This PilZ domain-containing protein presents a mixed surface: strands bearing aromatic and aliphatic side chains, interspersed with polar and charged groups. A binder has to cover the oily patches while compensating any polar group it cuts off from water.

Target sequence: MNRLRFLRSPSPAPRPRRFAYPVPWRVDRSAAPHLRLVNDGREPLSGVTVSVAGGSRLRVSGPSSVQPGEAVRASVSGRHPERDTVLVVRWFPPDGREYLWQISL

Starting nanobody: QVQLQESGGGLVQAGGSLRLSCAVSGIGNIKSPMYWYRQAPGKQRELVAIILKRGRVVYADSAKGRFTISRDNTKNTVYLQMDNLKPEDTAVYYCNAPHKHVMYWGQGTQVTVSS

Folding the sequences together gives this model.
């Protein structure tokens, strides 16, 4: 028997009062097109990944576990005529919930 | 208080269409970027489509050519038109809006595409 069934009930409903989340990231654009995503929050953030929506190329360096005050660097190159390239950062704070945030360049 | 409510999900045969809505309250006219995400069982939530502040749109590769995001500012509502649906589009669909450096999420709407 497959433990994962397509017609199973979806994940439990989201927490009723947790639909708002202050973004912990500060985006330092002073050396564009090189960006620093600084954790200005008070919690360590785990599983940190950055991806790009659109046709641009992305290089990311830095830890996947980002302590308060630490940063991830992202460099975007090969921009397309679509000027609205968006970076998506994914992370998990200590409560284990997945968060995604979109940064426009 | 900002709130987002998705609707329009349901069960549809492969090749069919659905239109999702995301109604926004607690903000005046929507001028923020608006986002659609989806989460399939056992998978991470992924970006589907973006409508930016001035109306420009960006799509994930999986959505290009089949999905259309749009906004009606008179109704404070964002839409996702989904055409030529495939079983792999089965997921809970969430709208998301950043406002004043805070992210707001809706509760999600289930889309199920049968083969």
């Amino acid at each position: 028997m497959n433990r994962l069934r397509f017609l199973r009930s979806p994940s439990p409903a989201p927490r009723p009062r947790r639909f708002a989340y202050p973004v912990p990231w500060r985006v330092d654009r002073s050396a564009a097109p090189h960006l620093r995503l600084v954790n200005d929050g008070r919690e360590p953030l785990s599983g940190v990944t950055v991806s790009v929506a659109g046709g641009s190329r992305l290089r990311v360096s830095g830890p996947s576990s980002v302590q308060p005050g630490e940063a991830v660097r992202a460099s975007v190159s090969g921009r397309h005529p679509e000027r609205d390239t968006v970076l998506v950062v994914r992370w998990f704070p200590p409560d284990g919930r997945e968060y995604l945030w979109q940064i426009s360049l | 208080q900002v709130q987002l409510q998705e609707s329009g999900g349901g069960l549809v045969q492969a090749g069919g269409s659905l239109r999702l809505s995301c109604a926004v309250s607690g903000i005046g006219n929507i001028k923020s970027p608006m986002y659609w995400y989806r989460q399939a069982p056992g998978k991470q939530r992924e970006l589907v489509a973006i409508i930016l502040k001035r109306g420009r749109v960006v799509y994930a590769d999986s959505a290009k050519g089949r999905f259309t995001i749009s906004r009606d500012n008179t109704k404070n509502t964002v839409y996702l038109q989904m055409d030529n649906l495939k079983p792999e589009d089965t997921a809970v669909y969430y709208c998301n809006a950043p406002h004043k450096h805070v992210m707001y999420w809706g509760q999600g709407t289930q889309v199920t595409v049968s083969s």

Each chain is numbered sequentially, without an antibody numbering scheme. Every structure and binding effect here is a computer prediction, not a measurement. Each round mutates the best nanobody so far, called the template, which stays in place unless a variant improves on it.

## Round 1

What happens with K to I at position 53, H to R at 101 and M to D at 103?

Result: The combination is predicted to be severely damaging, leaving no reliable binding mode. Binder K53 has no lasting contact, but H101 and M103 in CDR3 pair their backbones with target V23 and Y21. The methionine also nestles among target Y21, V23, W91, Y99, L100 and W101, where a charged aspartate would probably be costly to bury.

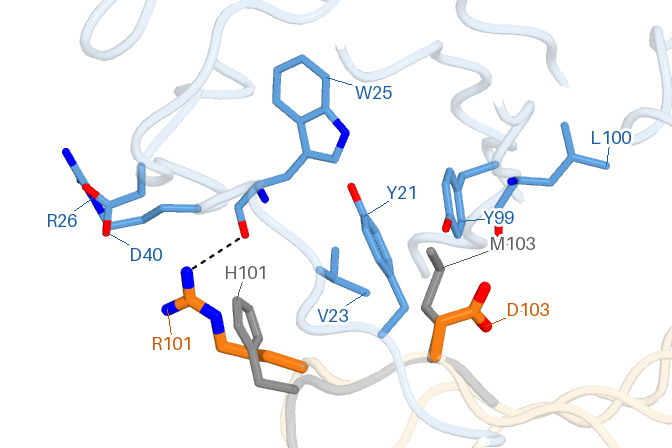
M to D at 103 and H to R at 101 near target Y21, V23 and W25, with old side chains gray, new ones orange and target residues blue. Each close-up shows one of several predicted models, with close polar atoms joined by dashes; the text follows the consensus of the predictions, so the two can differ.

## Round 2

How does the template respond to N to K at position 96 and Y to I at 104?

Result: Heavy damage is predicted, and the complex cannot be modelled confidently. In the template's CDR3, N96 hydrogen-bonds to target Q102 and Y104 rests against target A20. Either a long cation or the loss of the aromatic ring could be responsible.

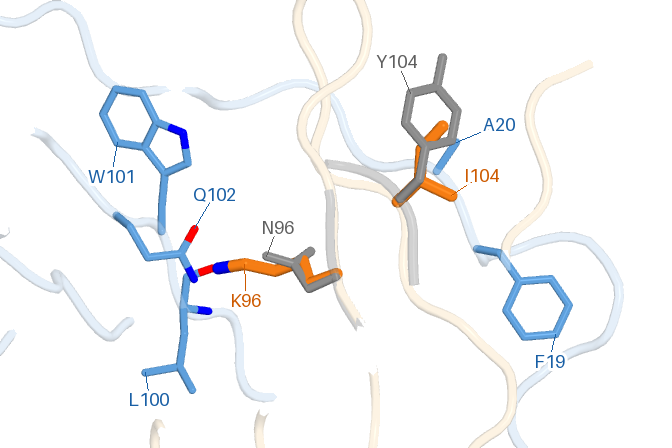
N to K at 96 and Y to I at 104, overlaid on the template's pose near target A20 and Q102.

## Round 3

What follows from L to K at position 52 with Y to M at 104?

Result: This pair is predicted to be damaging. Binder L52, in CDR2, lies against target D84, so lysine might seem a natural partner. Yet no dependable pose emerges, and the simultaneous loss of the tyrosine beside target A20 obscures the lysine's own effect.

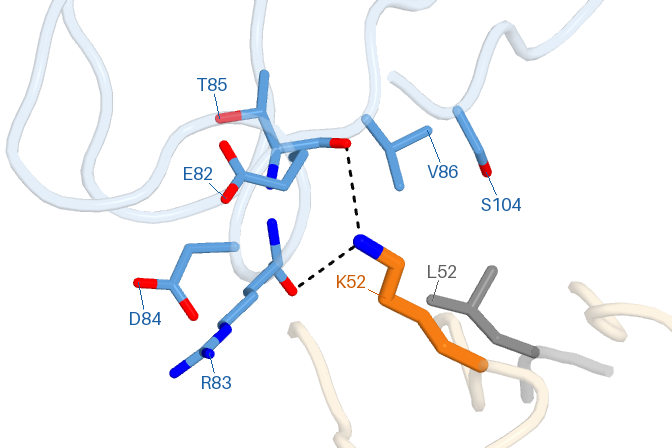
L to K at 52 near target D84, V86 and S104.

## Round 4

How do V to F at position 58, V to I at 102 and M to D at 103 fare?

Result: They are predicted to be strongly damaging, with no trustworthy pose. Binder V58 contacts target A53 and binder V102 contacts target A20 and Y21. Both replacements are larger but still hydrophobic, making the aspartate at 103 the likelier culprit.

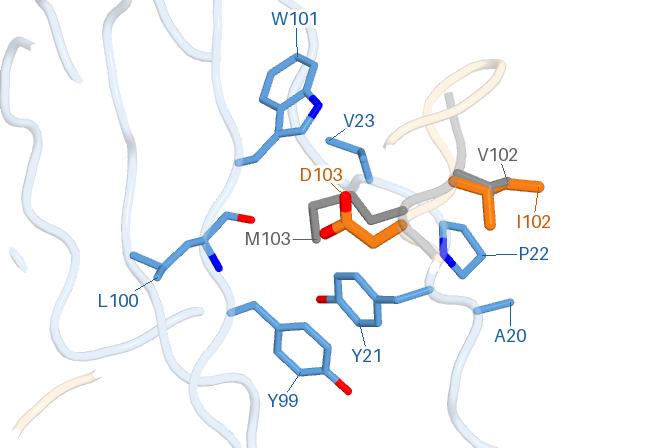
M to D at 103 and V to I at 102, overlaid on the template's pose near target A20, Y21 and V23.

## Round 5

What about R to N at position 54 with M to D at 103?

Result: The prediction is severe damage, and the binding mode becomes uncertain. Binder R54 in CDR2 has no steady partner, which strengthens the inference that the target's hydrophobic cluster cannot accommodate aspartate at 103.

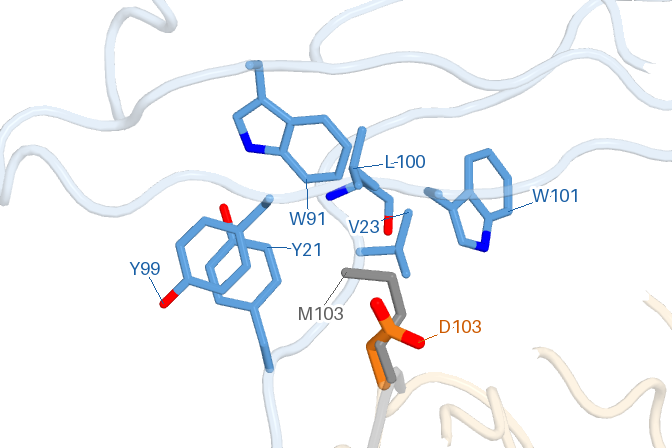
M to D at 103, overlaid on the template's pose near target Y21, V23, W91 and W101.

## Round 6

What is the effect of Y to H at position 35 and Y to I at 104?

Result: The mutations are predicted to be damaging, and no credible placement is found. The template's tyrosines contact target Q102 (from position 35 in CDR1) and target A20 (from 104). The setbacks in rounds 2 and 3 also involve position 104, suggesting that its ring matters.

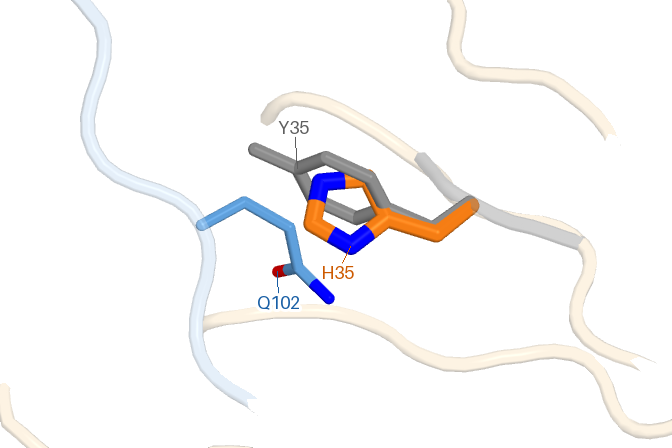
Y to H at 35, overlaid on the template's pose beside target Q102.

## Round 7

How does H to R at position 101 behave alongside M to D at 103?

Result: This variant is predicted to be highly damaging, with no well-defined pose. Binder K53 is intact, so the CDR3 mutations of round 1 suffice for a large loss. They remove both the histidine's hydrogen bonds to the backbone of target V23 and W25 and the methionine's hydrophobic contacts.

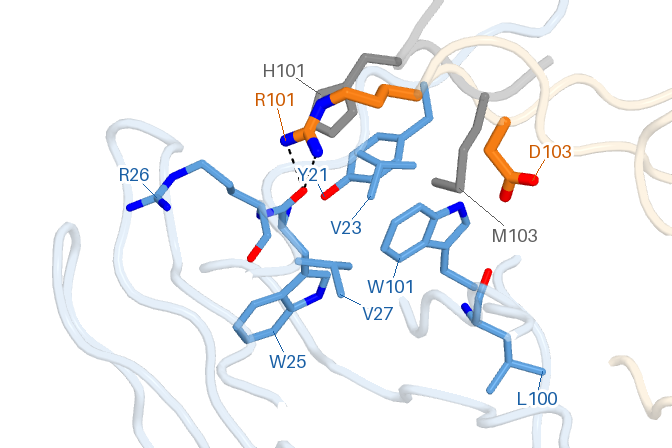
M to D at 103 and H to R at 101 near target Y21, V23, W25 and W101.

## Round 8

What comes of I to T at position 30 and P to T at 98?

Result: The pair is predicted to be advantageous and becomes the template. Binder P98 in CDR3 only grazes target W101, whereas threonine hydrogen-bonds to it. Position 30 in CDR1 makes no lasting contact either way, so the new bond is the likelier explanation, though neither mutation is tested alone.

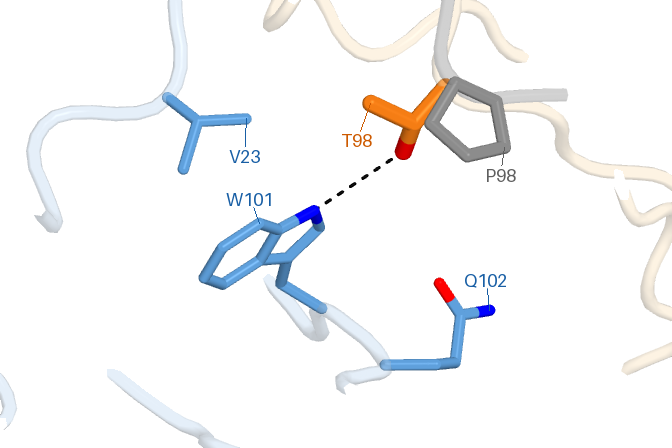
P to T at 98 near target V23, W101 and Q102.

## Round 9

How does the template take H to I at position 101 and M to W at 103?

Result: Severe damage is predicted, without a convincing pose. Isoleucine lacks the side-chain hydrogen bonding that binder H101 offers the target backbone. Tryptophan is hydrophobic, but may be too bulky and rigid for the space methionine fills among target Y21, V23, W91, Y99 and W101.

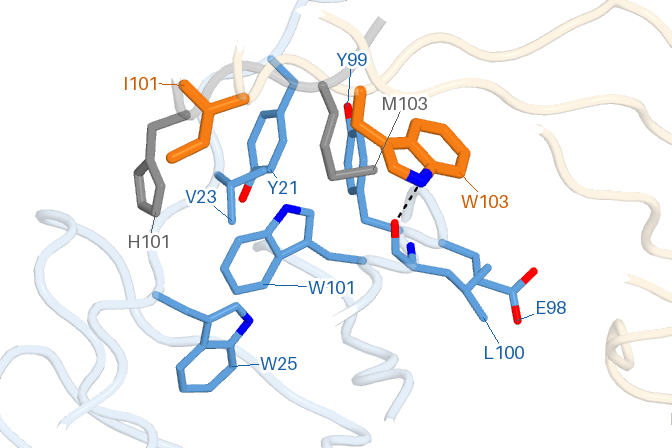
M to W at 103 and H to I at 101 near target Y21, V23, W25 and W101.

## Round 10

What do Y to G at position 35 and T to S at 98 do?

Result: They are predicted to be tolerated, with essentially no change, and the template stays. Glycine scarcely reaches target Q102, and serine loses the hydrogen bond to target W101. New contacts from binder I50 to target Q102 and binder L52 to target V86 may compensate. The ring at 35 appears dispensable here.

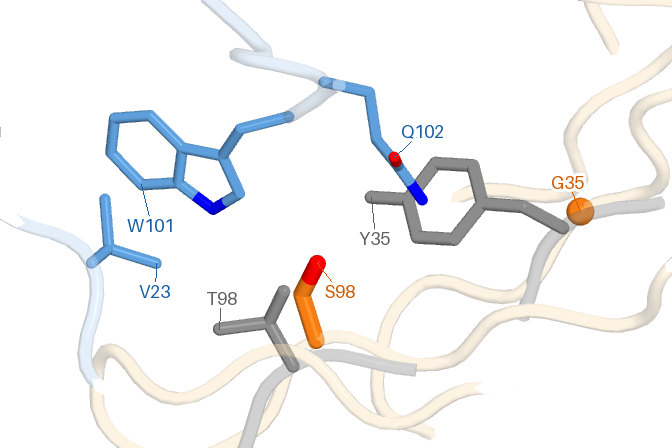
T to S at 98 and Y to G at 35 near target W101 and Q102.

## Round 11

What happens when N to R at position 96 accompanies T to S at 98?

Result: The predicted effect is damaging. The pose shifts, the arginine finds no stable partner, and the binder's hydrogen bonds from 96 to target Q102 and from 98 to target W101 disappear. Together with round 2, this hints that a long cation suits position 96 poorly.

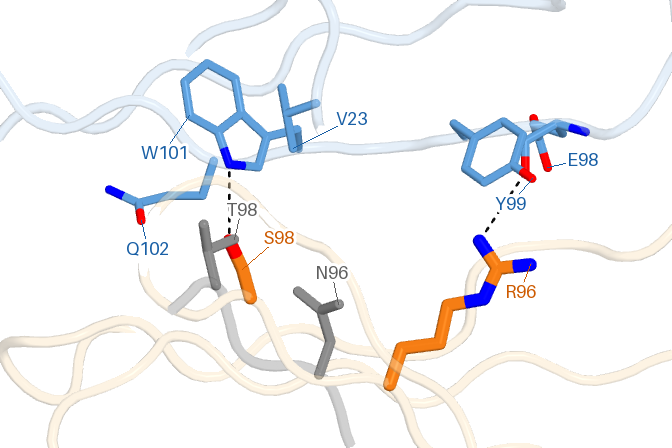
T to S at 98 and N to R at 96 near target W101 and Q102.

## Round 12

How do V to L at position 102 and Y to R at 104 compare with the template?

Result: They are predicted to be damaging. Leucine keeps the valine's contacts with target A20, Y21 and P22, and arginine still meets target A20. Despite some gains elsewhere, binder W105 loses its backbone bond to target F19, so the pairing may be fraying at that end.

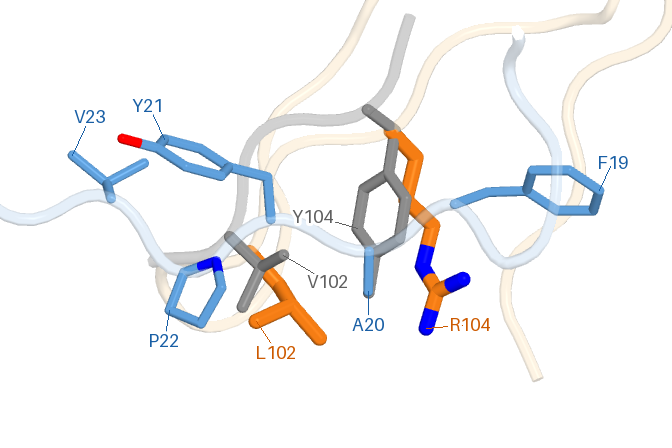
V to L at 102 and Y to R at 104 near target F19, A20, Y21 and P22.

## Round 13

And V to L at position 102 with Y to N at 104?

Result: This too is predicted to be damaging. The nanobody docks differently: L102 leaves target A20, Y21 and P22 for target R97 and Y99, and N104 has no steady contact. Since the leucine stays put in round 12, the residue at 104 seems to help set the pose.

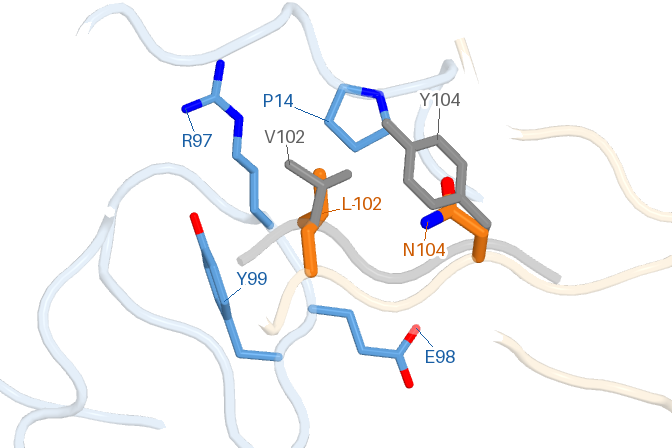
V to L at 102 and Y to N at 104 near target R97 and Y99, with the template overlaid on the new pose.

## Round 14

What results from T to A at position 98 and Y to Q at 104?

Result: The pair is predicted to be very damaging, and the model cannot settle on a pose. Alanine has no hydroxyl to offer target W101, and glutamine removes the ring beside target A20. The two effects cannot be separated.

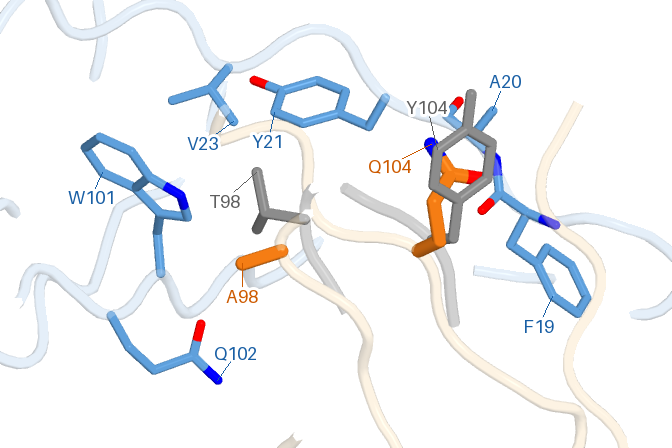
T to A at 98 and Y to Q at 104, overlaid on the template's pose near target A20 and W101.

## Round 15

How does the design fare with L to R at position 52, V to Q at 58 and V to Q at 102?

Result: The set is predicted to be advantageous, and all three mutations enter the template. Binder L52 and V58 have no steady contacts by this stage. Their replacements do: R52 hydrogen-bonds to target S104, and Q58 to the backbone of target D84. Binder Q102 retains contact with target A20 and P22. The longer polar CDR2 side chains plausibly outweigh the loss of binder W105's contacts with target F19.

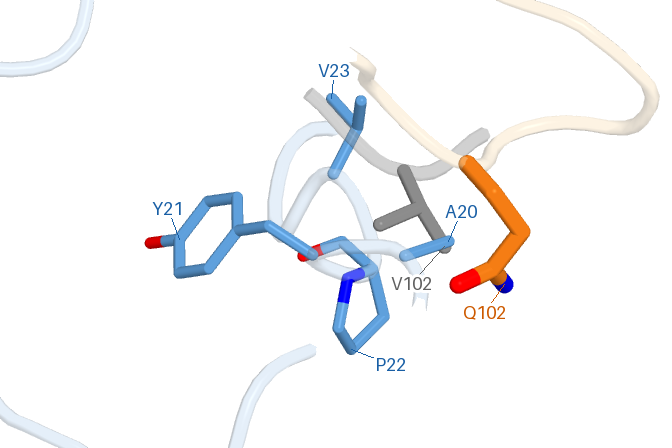
V to Q at 102 near target A20, Y21 and P22.

## Round 16

What is the outcome of Y to F at position 35 and R to Q at 52?

Result: A strongly damaging effect is predicted. Phenylalanine still lies against target Q102, and glutamine still hydrogen-bonds to target S104. The binder gives up a hydroxyl and a positive charge, but the contacts do not explain so large a drop.

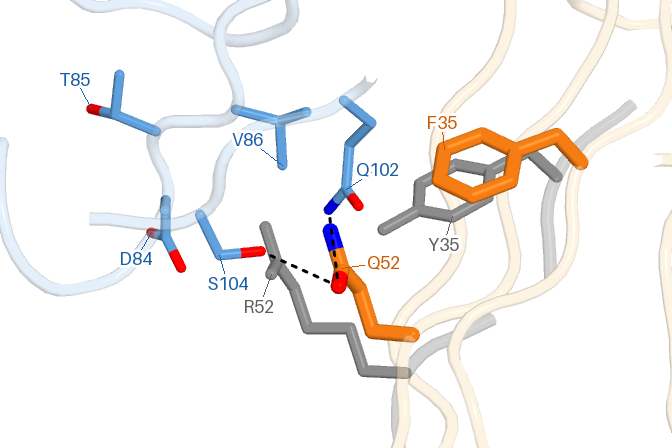
R to Q at 52 and Y to F at 35 near target V86, Q102 and S104.

## Round 17

What about R to F at position 52, K to N at 53 and H to N at 101?

Result: Together they are predicted to be damaging. Binder F52 cannot make the arginine's bond to target S104, and position 53 remains unengaged. Binder N101 keeps the hydrogen bonds to target V23 but loses the one to target W25, along with the ring's packing against target V23 and W101. Either the change at 52 or that at 101 could account for the decline.

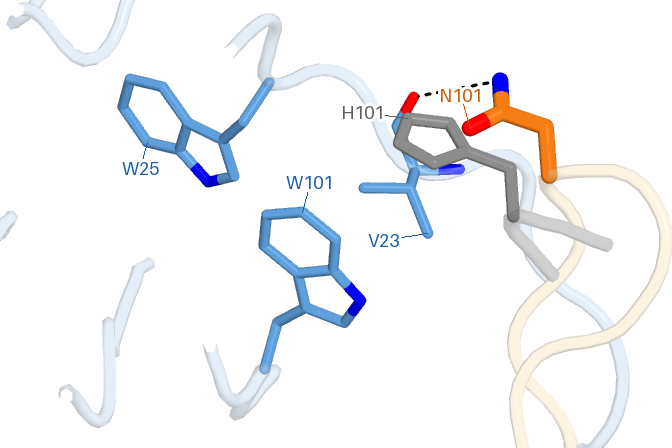
H to N at 101 near target V23, W25 and W101.

## Round 18

How do Y to V at position 35 and N to D at 96 perform?

Result: They are predicted to be advantageous and are carried forward. Valine maintains contact with target Q102, while aspartate gives up the hydrogen bond to it and only brushes target L100. Elsewhere, binder R52 now reaches target V86 and the backbone of target R83, and the backbone of binder R45 bonds to target E98. The benefit may therefore come indirectly, through better seating.

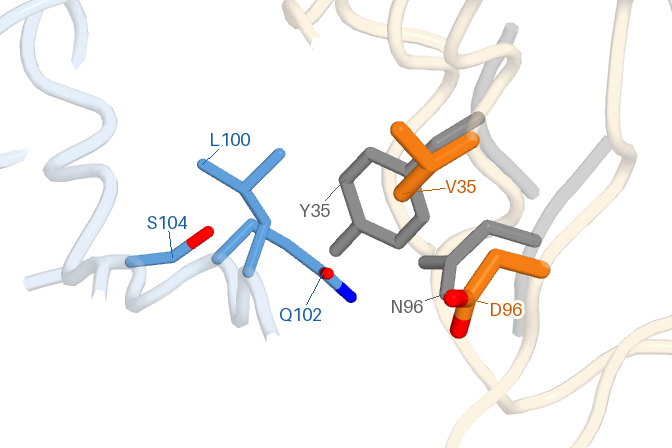
Y to V at 35 and N to D at 96 near target L100, Q102 and S104.

## Round 19

What follows from P to V at position 33 and T to S at 98?

Result: The pair is predicted to be damaging. Binder V33 in CDR1 meets target Q102 more fully than proline does. Serine keeps the hydrogen bond to target W101 but not the threonine's packing, presumably for lack of a methyl group. Although some contacts form elsewhere, binder Q44 parts from target R90 and binder W105 from target R18, which may contribute.

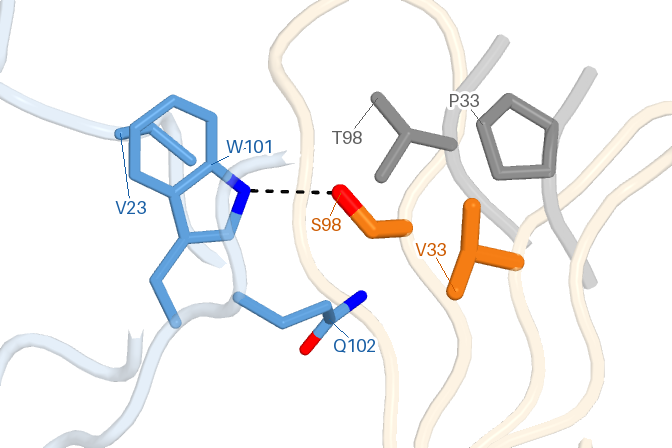
T to S at 98 and P to V at 33 near target W101 and Q102.

## What the predictions favor

The best design comes from round 18 and includes the mutations of rounds 8 and 15. It is predicted to be far better than the starting nanobody, with a confidently modelled interface.

Final sequence: QVQLQESGGGLVQAGGSLRLSCAVSGIGNTKSPMVWYRQAPGKQRELVAIIRKRGRVQYADSAKGRFTISRDNTKNTVYLQMDNLKPEDTAVYYCDATHKHQMYWGQGTQVTVSS

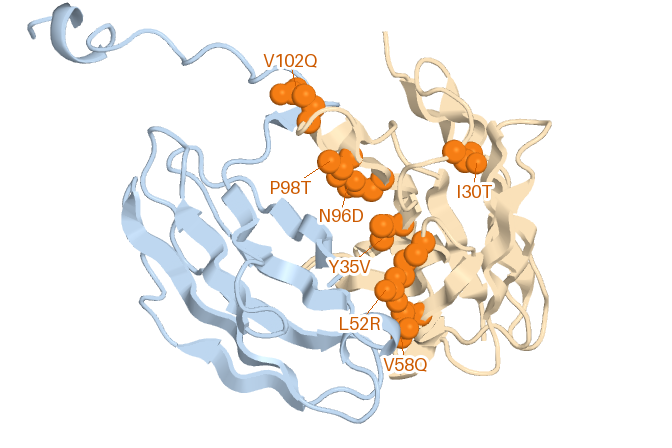
The final complex, with the target pale blue, the binder pale orange and side chains that differ from the start as orange spheres.

The predictions favor backbone pairing of binder H101, M103 and W105 with target V23, Y21 and F19. Position 103 appears to need a flexible hydrophobic side chain against target V23, W91 and W101. Histidine at 101 supplies both hydrogen bonding and packing, and threonine at 98 does the same against target W101. Tyrosine is favored at 104, beside target A20, where every variant that replaces it fares worse.

Around this core, the favored binder has R52 and Q58 reaching toward target V86, a compact V35 against target Q102, and D96. Its framework residues Y37, Q44, R45 and L47 cover target V88, R90, E98 and L100.

The predictions argue against aspartate or tryptophan at 103, long cations at 96, and replacing H101, R52 or Y104. Because every round combines mutations, each of these preferences remains an inference.